# Fitting a helical minibinder to a mixed protein surface

A surface that mixes acidic side chains with hydrophobic patches poses a chemical problem: a binder must cover the nonpolar parts without stripping water from charges it cannot pair. The target here, a thiamine phosphate synthase/TenI domain-containing protein from Hyphomicrobiales, offered such a surface to an 86-residue helical minibinder. All structures and binding effects described here were computed, not measured.

Target sequence: MTAQIFLIASPDVDATACTRMLDEALAASPVAALLLPRGSRPEGSYKALVKAVAPRAQAAGVAVLIEGDPGLVRTLGVDGIHVEGGVNEVRAATQALKPDFIVGAGRIASRHDAMSKGELGPDYIFFGPLAGPRDPEQREMARWWAEIMEVPSVLSDPAATAETATSEGAEFIGLGESVWTASEGVTARLEAIARALEANP

Starting binder: NRKAEFIYRLAKRVKRLRRKIPKLMDDDDDREELIELLDKLEEAAEKLFKADDEEEAREYMEEYYDIRLEIMRFIYSVYVKKSNSN

Modelled complex:
């Protein structure tokens, strides 16, 4: 079974650019989720971005995930939250949002940290960065998790290319900057990655 | 809804974990317990997918999460035991 696509928007993208990039990605492959990172935006700007983008993504069957206060999930009508924090932040999100909404746990520091966060009942464990180069230790932890655990995972590699893309058995591959900045365009880059993943499930 | 589809899709991947049970566990009682838990998980996921209303779906979703937590704790206890033995 081939890993599904988990898209990570640029932390400074505007709504028009985000919508265009999403449409171009959907022309290449089904997309399971779109994470809209908070970045350094003021809260009002972030809410405006989410309100502009989420309905379009949701109409295409894409789950929309945000960062920040769990209360915003209901206020903004999105599908869930992605937590790049510690055990306390994951616990707060699961207590506020389970079972109705998606809760993801990222920023995994170790196998023990993955277990501690997983015990809190997130819908997925997220290995790897939201931006920047691949992290070999995160890739190794993702492989370990996929080998022995039933809880779903994401292997995030925002720098992935068709030559380097792999899920390591994770249910999702996290894709970002290398797709958004592709010289051949978003659609072509994502098509090549999707084909590579299908060839090496 | 999208969450129920998300959960159901992931439960269908249990087949891969079932094939790995011999590698994960040496003890027959441990293997049988994991098989039983996986059977319960799949049943809960199917009930969730087929649920007729939101309250019923929520109850099955909570059941699914409870079973998943039990599986994770069970696997981890076996993993820690093997690590300490080696």
């Amino acid at each position: 079974m081939t890993a599904q696509i988990f898209l990570i928007a640029s932390p400074d993208v505007d709504a028009t650019a985000c919508t265009r990039m999403l449409d171009e990605a959907l022309a290449a492959s089904p997309v399971a989720a779109l994470l809209l990172p908070r970045g350094s935006r003021p809260e009002g700007s972030y809410k405006a971005l989410v309100k502009a983008v989420a309905p379009r993504a949701q109409a295409a069957g894409v789950a929309v995930l945000i960062e920040g206060d769990p209360g915003l999930v209901r206020t903004l009508g999105v599908d869930g939250i992605h937590v790049e924090g510690g055990v306390n932040e994951v616990r707060a999100a699961t207590q506020a949002l389970k079972p109705d909404f998606i809760v993801g746990a990222g920023r995994i520091a170790s196998r023990h940290d993955a277990m501690s966060k997983g015990e809190l009942g997130p819908d997925y464990i997220f290995f790897g960065p939201l931006a920047g180069p691949r992290d070999p230790e995160q890739r190794e932890m993702a492989r370990w998790w996929a080998e022995i655990m039933e809880v779903p995972s994401v292997l995030s590699d925002p720098a992935a290319t068709a030559e380097t893309a792999t899920s390591e058995g994770a249910e999702f591959i996290g894709l970002g900057e290398s797709v958004w900045t592709a010289s051949e365009g978003v659609t072509a880059r994502l098509e090549a990655i999707a084909r590579a993943l299908e060839a090496n499930p | 809804n999208r969450k129920a589809e998300f959960i159901y899709r992931l439960a269908k991947r249990v087949k891969r974990l079932r094939r790995k049970i011999p590698k994960l566990m040496d003890d027959d009682d441990d293997r049988e317990e994991l098989i039983e838990l996986l059977d319960k998980l799949e049943e809960a996921a199917e009930k969730l997918f087929k649920a007729d209303d939101e309250e019923e779906a929520r109850e099955y979703m909570e059941e699914y999460y409870d079973i998943r937590l039990e599986i994770m704790r069970f696997i981890y206890s076996v993993y820690v035991k093997k690590s300490n033995s080696n």

Each variant was built on the best design so far and compared with it. Changed residues are always the binder's, and the partners they contact are the target's.

## The loop and helices facing the acidic patch

The first variant was p.Leu10Ser + p.Lys23Arg + p.Ile75Leu. Leu10, in a loop, had rested against Pro152, Glu171 and Phe172; Lys23 in helix 2 had no stable partner; Ile75 in helix 4 lay on Ile148. Computed binding went up, and all three changes were kept. Ser10 touched only Pro152, Arg23 formed a salt bridge with Glu147, and Leu75 moved onto Met149. The new charge pair may have helped, though its share could not be separated.

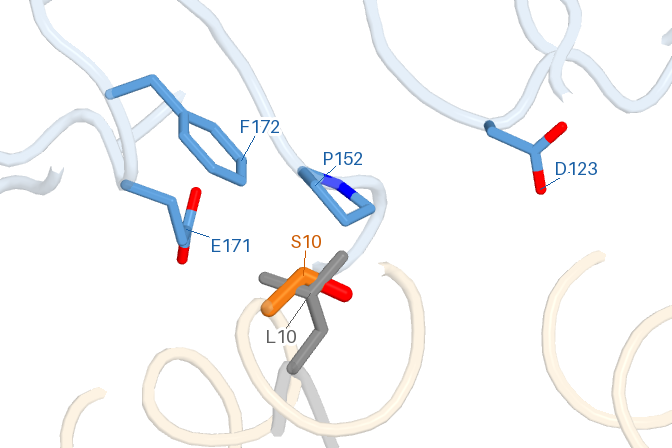
Close-up of p.Leu10Ser near target Pro152, Glu171 and Phe172, with the old side chain gray, the new one orange and target residues blue. These views use one predicted model apiece and draw its polar contacts as dashes; the text follows the consensus of the predictions, so the two can differ.

In helix 2, p.Lys20Phe replaced a lysine that lay along Glu147 and paired with its charge. The variant ranked lower. Phe20 found no lasting contact, and binder Arg23 also lost its bridge to Glu147, so the likely cost was an uncompensated carboxylate.

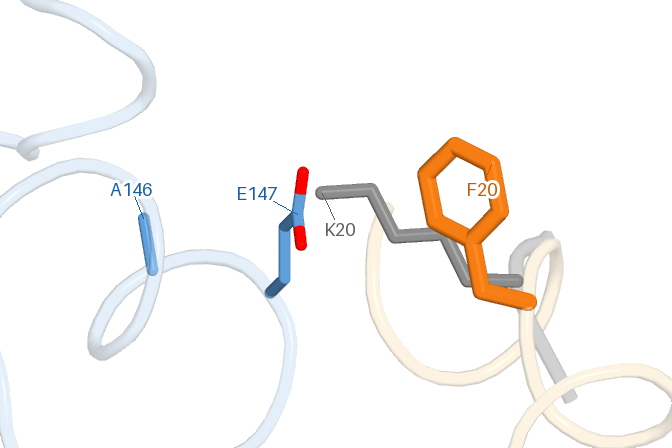
The p.Lys20Phe change beside target Ala146 and Glu147.

Next came p.Arg13Glu + p.Leu41Glu + p.Leu75Ile. Arg13 in helix 2 had bridged to Glu171 and hydrogen-bonded to the backbone of Ala146 and Met149. Leu41 in helix 3 touched Glu150, and Leu75 touched Met149. Predicted binding fell. Ile75 retained its partner, but Glu13 now sat near Glu171 and Glu41 near Glu150, suggesting repulsion between like charges.

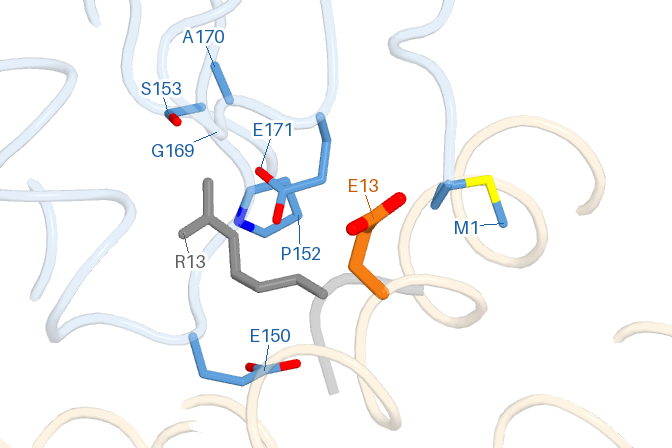
The p.Arg13Glu change near target Met1, Glu150 and Glu171.

With p.Lys20Tyr, the lysine paired with Glu147 gave way to a ring bearing a hydroxyl. This variant ranked below the best design so far. Tyr20 only grazed Glu147; a neutral hydrogen-bond donor was apparently a poor substitute for a charge.

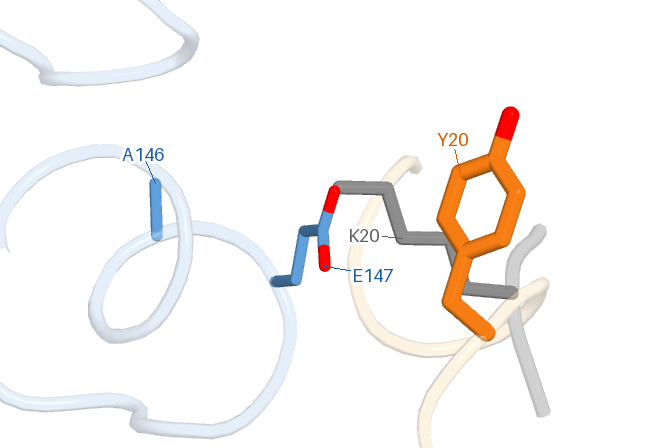
The p.Lys20Tyr change beside target Ala146 and Glu147.

The same salt-bridging lysine was replaced in p.Lys20Arg. Computed binding was essentially unchanged, and lysine stayed. Arg20 preserved the bridge and added backbone hydrogen bonds to Ala146 and Glu147, while binder Arg13 and Arg23 lost their salt bridges. Taken together, the substitutions at position 20 implied a preference for positive charge.

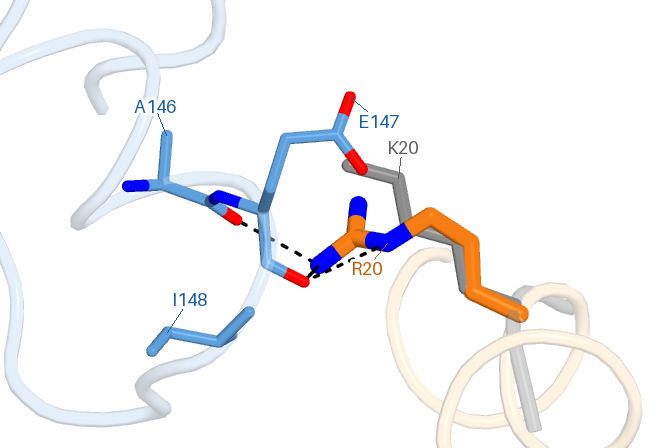
The p.Lys20Arg change with target Ala146, Glu147 and Ile148.

## Helix 1 and helix 2

In p.Arg2Pro + p.Ser10Leu + p.Arg13Asn, the outgoing Arg2 of helix 1 had touched Gln58 and Ala63 and bridged to Asp79. Ser10 touched Pro152, and Arg13 paired with Glu171. The combination ranked lower. Pro2 and Leu10 made packing contacts, and Asn13 hydrogen-bonded to Glu171, but both arginines' salt bridges were gone, as was that between binder Lys3 and target Asp123. Weaker charge pairing was a plausible cause.

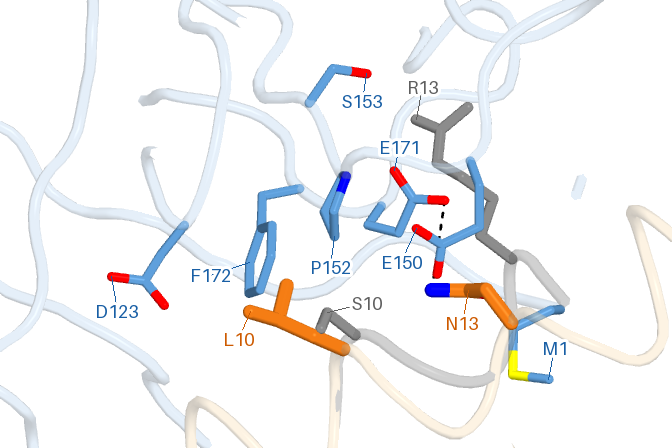
The p.Arg13Asn and p.Ser10Leu changes near target Asp123, Pro152, Glu171 and Phe172.

The change p.Phe6Met removed a helix 1 ring that lay against Ile102, Asp123, Tyr124 and Phe172. Computed binding rose, and methionine was carried forward. Met6 held no persistent contact in this model, so local packing did not explain the gain. Binder Arg13 acquired a bridge to Glu150, perhaps because the flexible side chain let the binder settle differently.

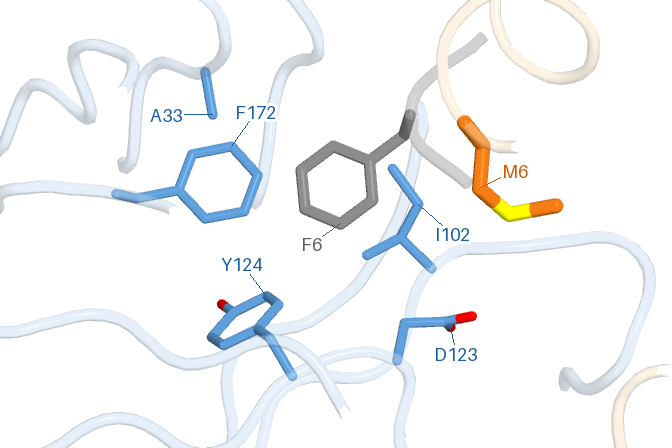
The p.Phe6Met change among target Ile102, Asp123, Tyr124 and Phe172.

Leu17 in helix 2 had touched Glu150 before p.Leu17Phe. The variant ranked higher and became the best design so far. Phe17 reached Met149 as well as Glu150, and binder Lys3 regained backbone hydrogen bonds to Pro99 and Phe101. The broader ring probably covered more nonpolar surface, although binder Arg13 lost its Glu150 bridge.

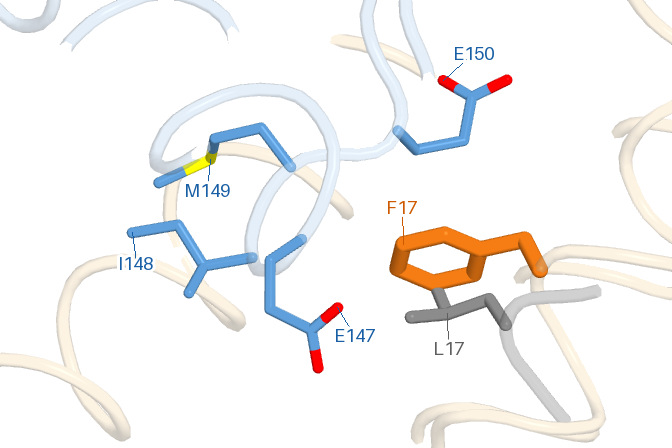
The p.Leu17Phe change beside target Met149 and Glu150.

In helix 1, p.Arg2His replaced the arginine that touched Gln58 and Gly61 and bridged to Asp79. The ranking held about level, so arginine remained. His2 hydrogen-bonded to Asp79 and also packed against Val62 and Ala63, which may have offset the missing salt bridge.

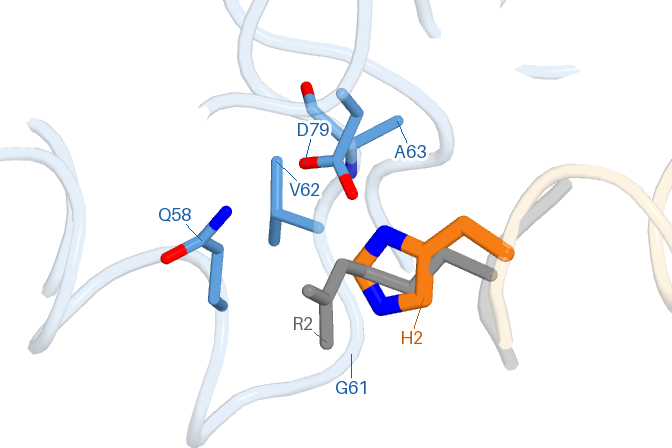
The p.Arg2His change with target Gln58, Val62, Ala63 and Asp79.

## Helix 2 and helix 4

The variant p.Arg23Glu + p.Arg58Asn + p.Arg68Lys altered three arginines. Arg23 had paired with Glu147; in helix 4, Arg58 paired with Asp100, while Arg68 paired with Glu150 and lay on Val151 and Pro152. Computed binding dropped sharply. Glu23 had no stable partner, Asn58 merely brushed Pro99 and Asp100, and Lys68 kept its bridge without the packing. The loss of charge pairs at separate sites probably contributed, but no single change could be blamed.

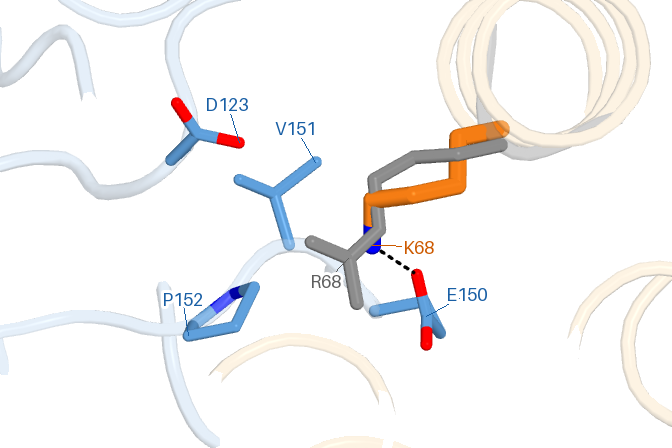
The p.Arg68Lys change near target Asp123, Glu150, Val151 and Pro152.

Arg16 in helix 2 had hydrogen-bonded to the backbone of Met1 before p.Arg16Lys. Predicted binding was much the same, and the change was not adopted. Lys16 made the same bond, suggesting that either donor would serve.

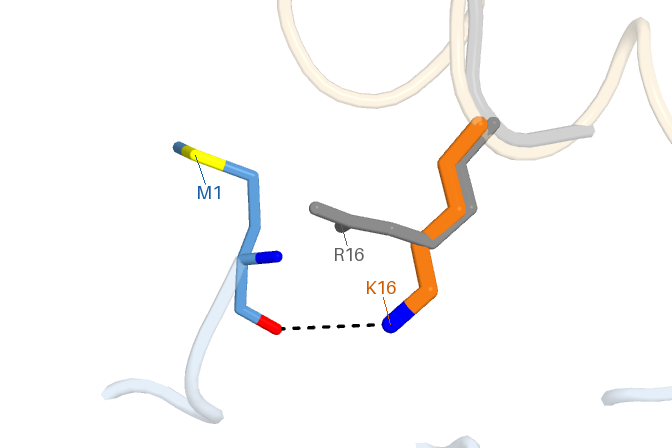
The p.Arg16Lys change beside target Met1.

Helix 4 received p.Glu62Gln + p.Met72Thr + p.Phe74Leu. Glu62 had touched Pro99, Met72 spanned Met115, Gly118, Glu119 and Val151, and Phe74 had no regular partner. The variant ranked higher, and all three changes went forward. Gln62 still touched Pro99, Thr72 made only light contacts, and Leu74 still had none. These contacts did not account for the gain, though removing a negative charge near an acidic surface could have helped.

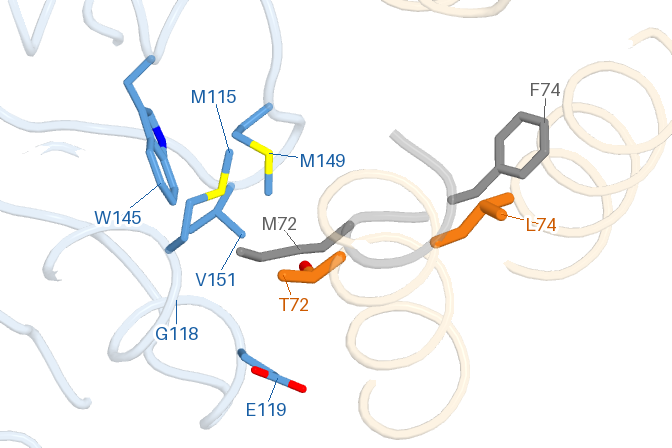
The p.Met72Thr and p.Phe74Leu changes with target Met115, Glu119, Met149 and Val151.

## The flanks of the interface

In p.Arg9Gln + p.Arg13Met + p.Tyr79Phe, the outgoing loop residue Arg9 had bridged to Glu150, Arg13 had bridged to Glu171, and Tyr79 in helix 4 lay against Met115, Trp144 and Ile148. This variant ranked far lower. The binder shifted: Gln9 touched Gln4, Met13 touched Met1 and Glu171, and Phe79 lost Trp144. Neutralizing both arginines may have loosened the hold on the acidic patch, though the missing hydroxyl could also have mattered.

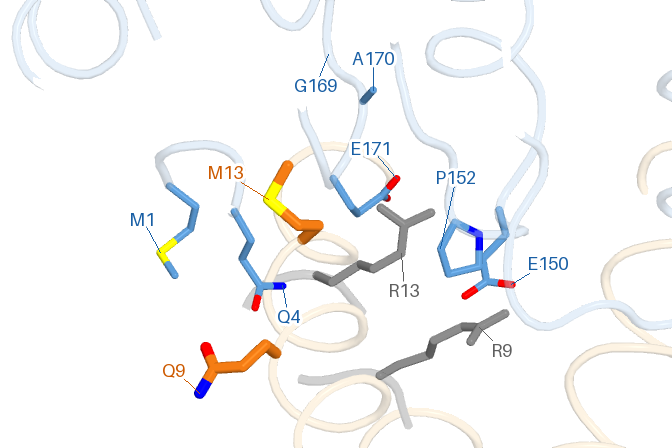
The p.Arg13Met and p.Arg9Gln changes near target Met1, Gln4, Glu150 and Glu171.

The change p.Lys3Tyr replaced a helix 1 lysine that touched Asp79 and Ile102 and hydrogen-bonded to the Asp100 backbone. Computed binding went down. Tyr3 bonded to Lys98 and Asp123 instead, while binder Met6, which by then packed on target Phe6 and Tyr124, lost those contacts. The ring may have displaced helix 1.

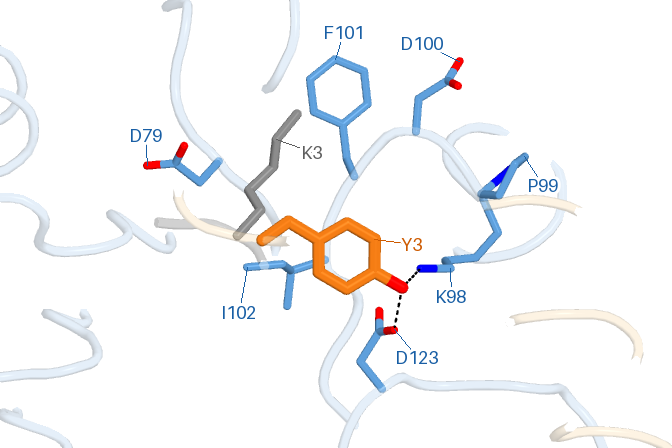
The p.Lys3Tyr change among target Asp79, Lys98, Asp100, Ile102 and Asp123.

Before p.Arg9Leu + p.Arg16Trp + p.Leu75Ala, Arg9 paired with Glu150, Arg16 by then paired with Glu171, and Leu75 lay on Met149 and Glu150. The result was a lower rank. Leu9 had no lasting contact, Trp16 rested on Met1, and Ala75 scarcely reached Ile148 and Met149. Lost charge pairs and thinner packing were both plausible causes.

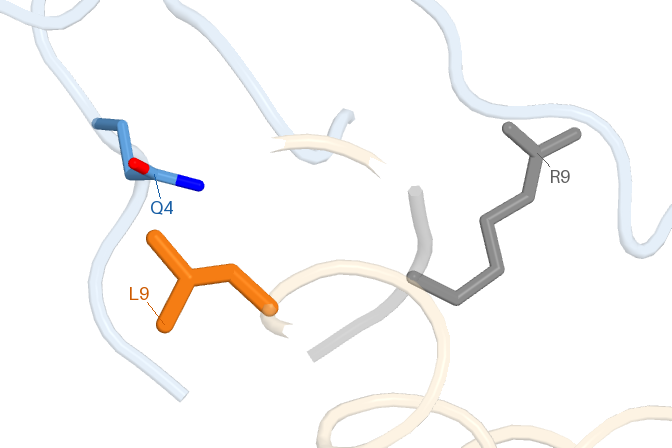
The p.Arg9Leu change near target Gln4, with the old binder superimposed on the new pose.

In helix 4, p.Tyr76Val replaced a ring that lay against Met115 and Glu119. Predicted binding went up, and valine was kept. Val76 held both contacts and added Met149, while binder Tyr79 gained a hydrogen bond to Trp144. The smaller side chain probably let the helix sit more snugly.

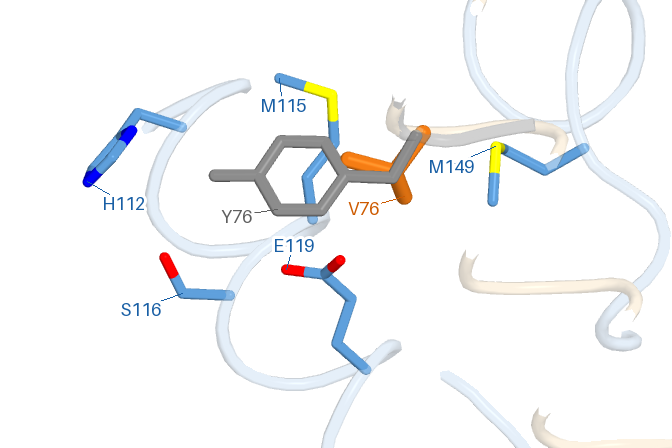
The p.Tyr76Val change with target Met115, Glu119 and Met149.

## The interface as a whole

The variant with Val76 was the best overall. It ranked far above the starting binder, and its interface was predicted with confidence.

Final binder: NRKAEMIYRSAKRVKRFRRKIPRLMDDDDDREELIELLDKLEEAAEKLFKADDEEEAREYMQEYYDIRLEITRLLVSVYVKKSNSN

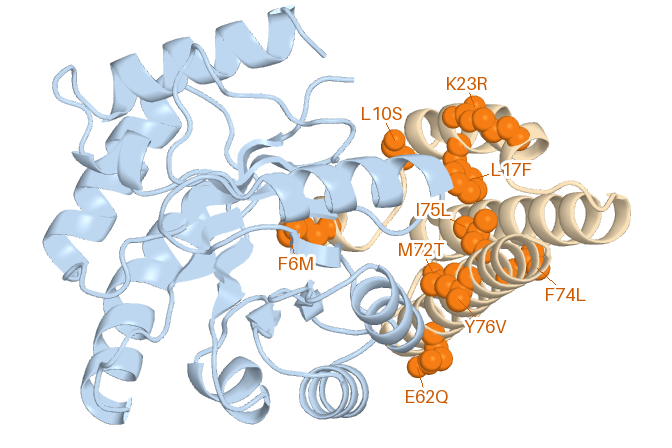
The final complex, with the target pale blue, the binder pale orange and side chains that differ from the start as orange spheres.

The predictions favored positive side chains facing the target's acidic patch: binder Arg9 and Arg13 toward Glu150 and Glu171, and lysine or arginine at position 20 toward Glu147. Evidence for position 20 came from single changes, whereas that for 9 and 13 came only from combinations. In helix 1, the models favored Lys3 over tyrosine and accepted arginine or histidine at position 2, beside target Asp79.

For packing, they favored flexible Met6 against target Phe6, Ile102, Tyr124 and Phe172, aromatic Phe17 beside target Glu150, and compact Val76 against target Met115 and Met149. Binder Leu75 and Tyr79 completed that patch, and Tyr65 and Arg68 held the target loop from Gly121 to Asp123, although none was tested alone. The predictions argued against rings at binder positions 3, 6, 20 and 76, against acids facing the target's glutamates, and against giving up several salt bridges at once.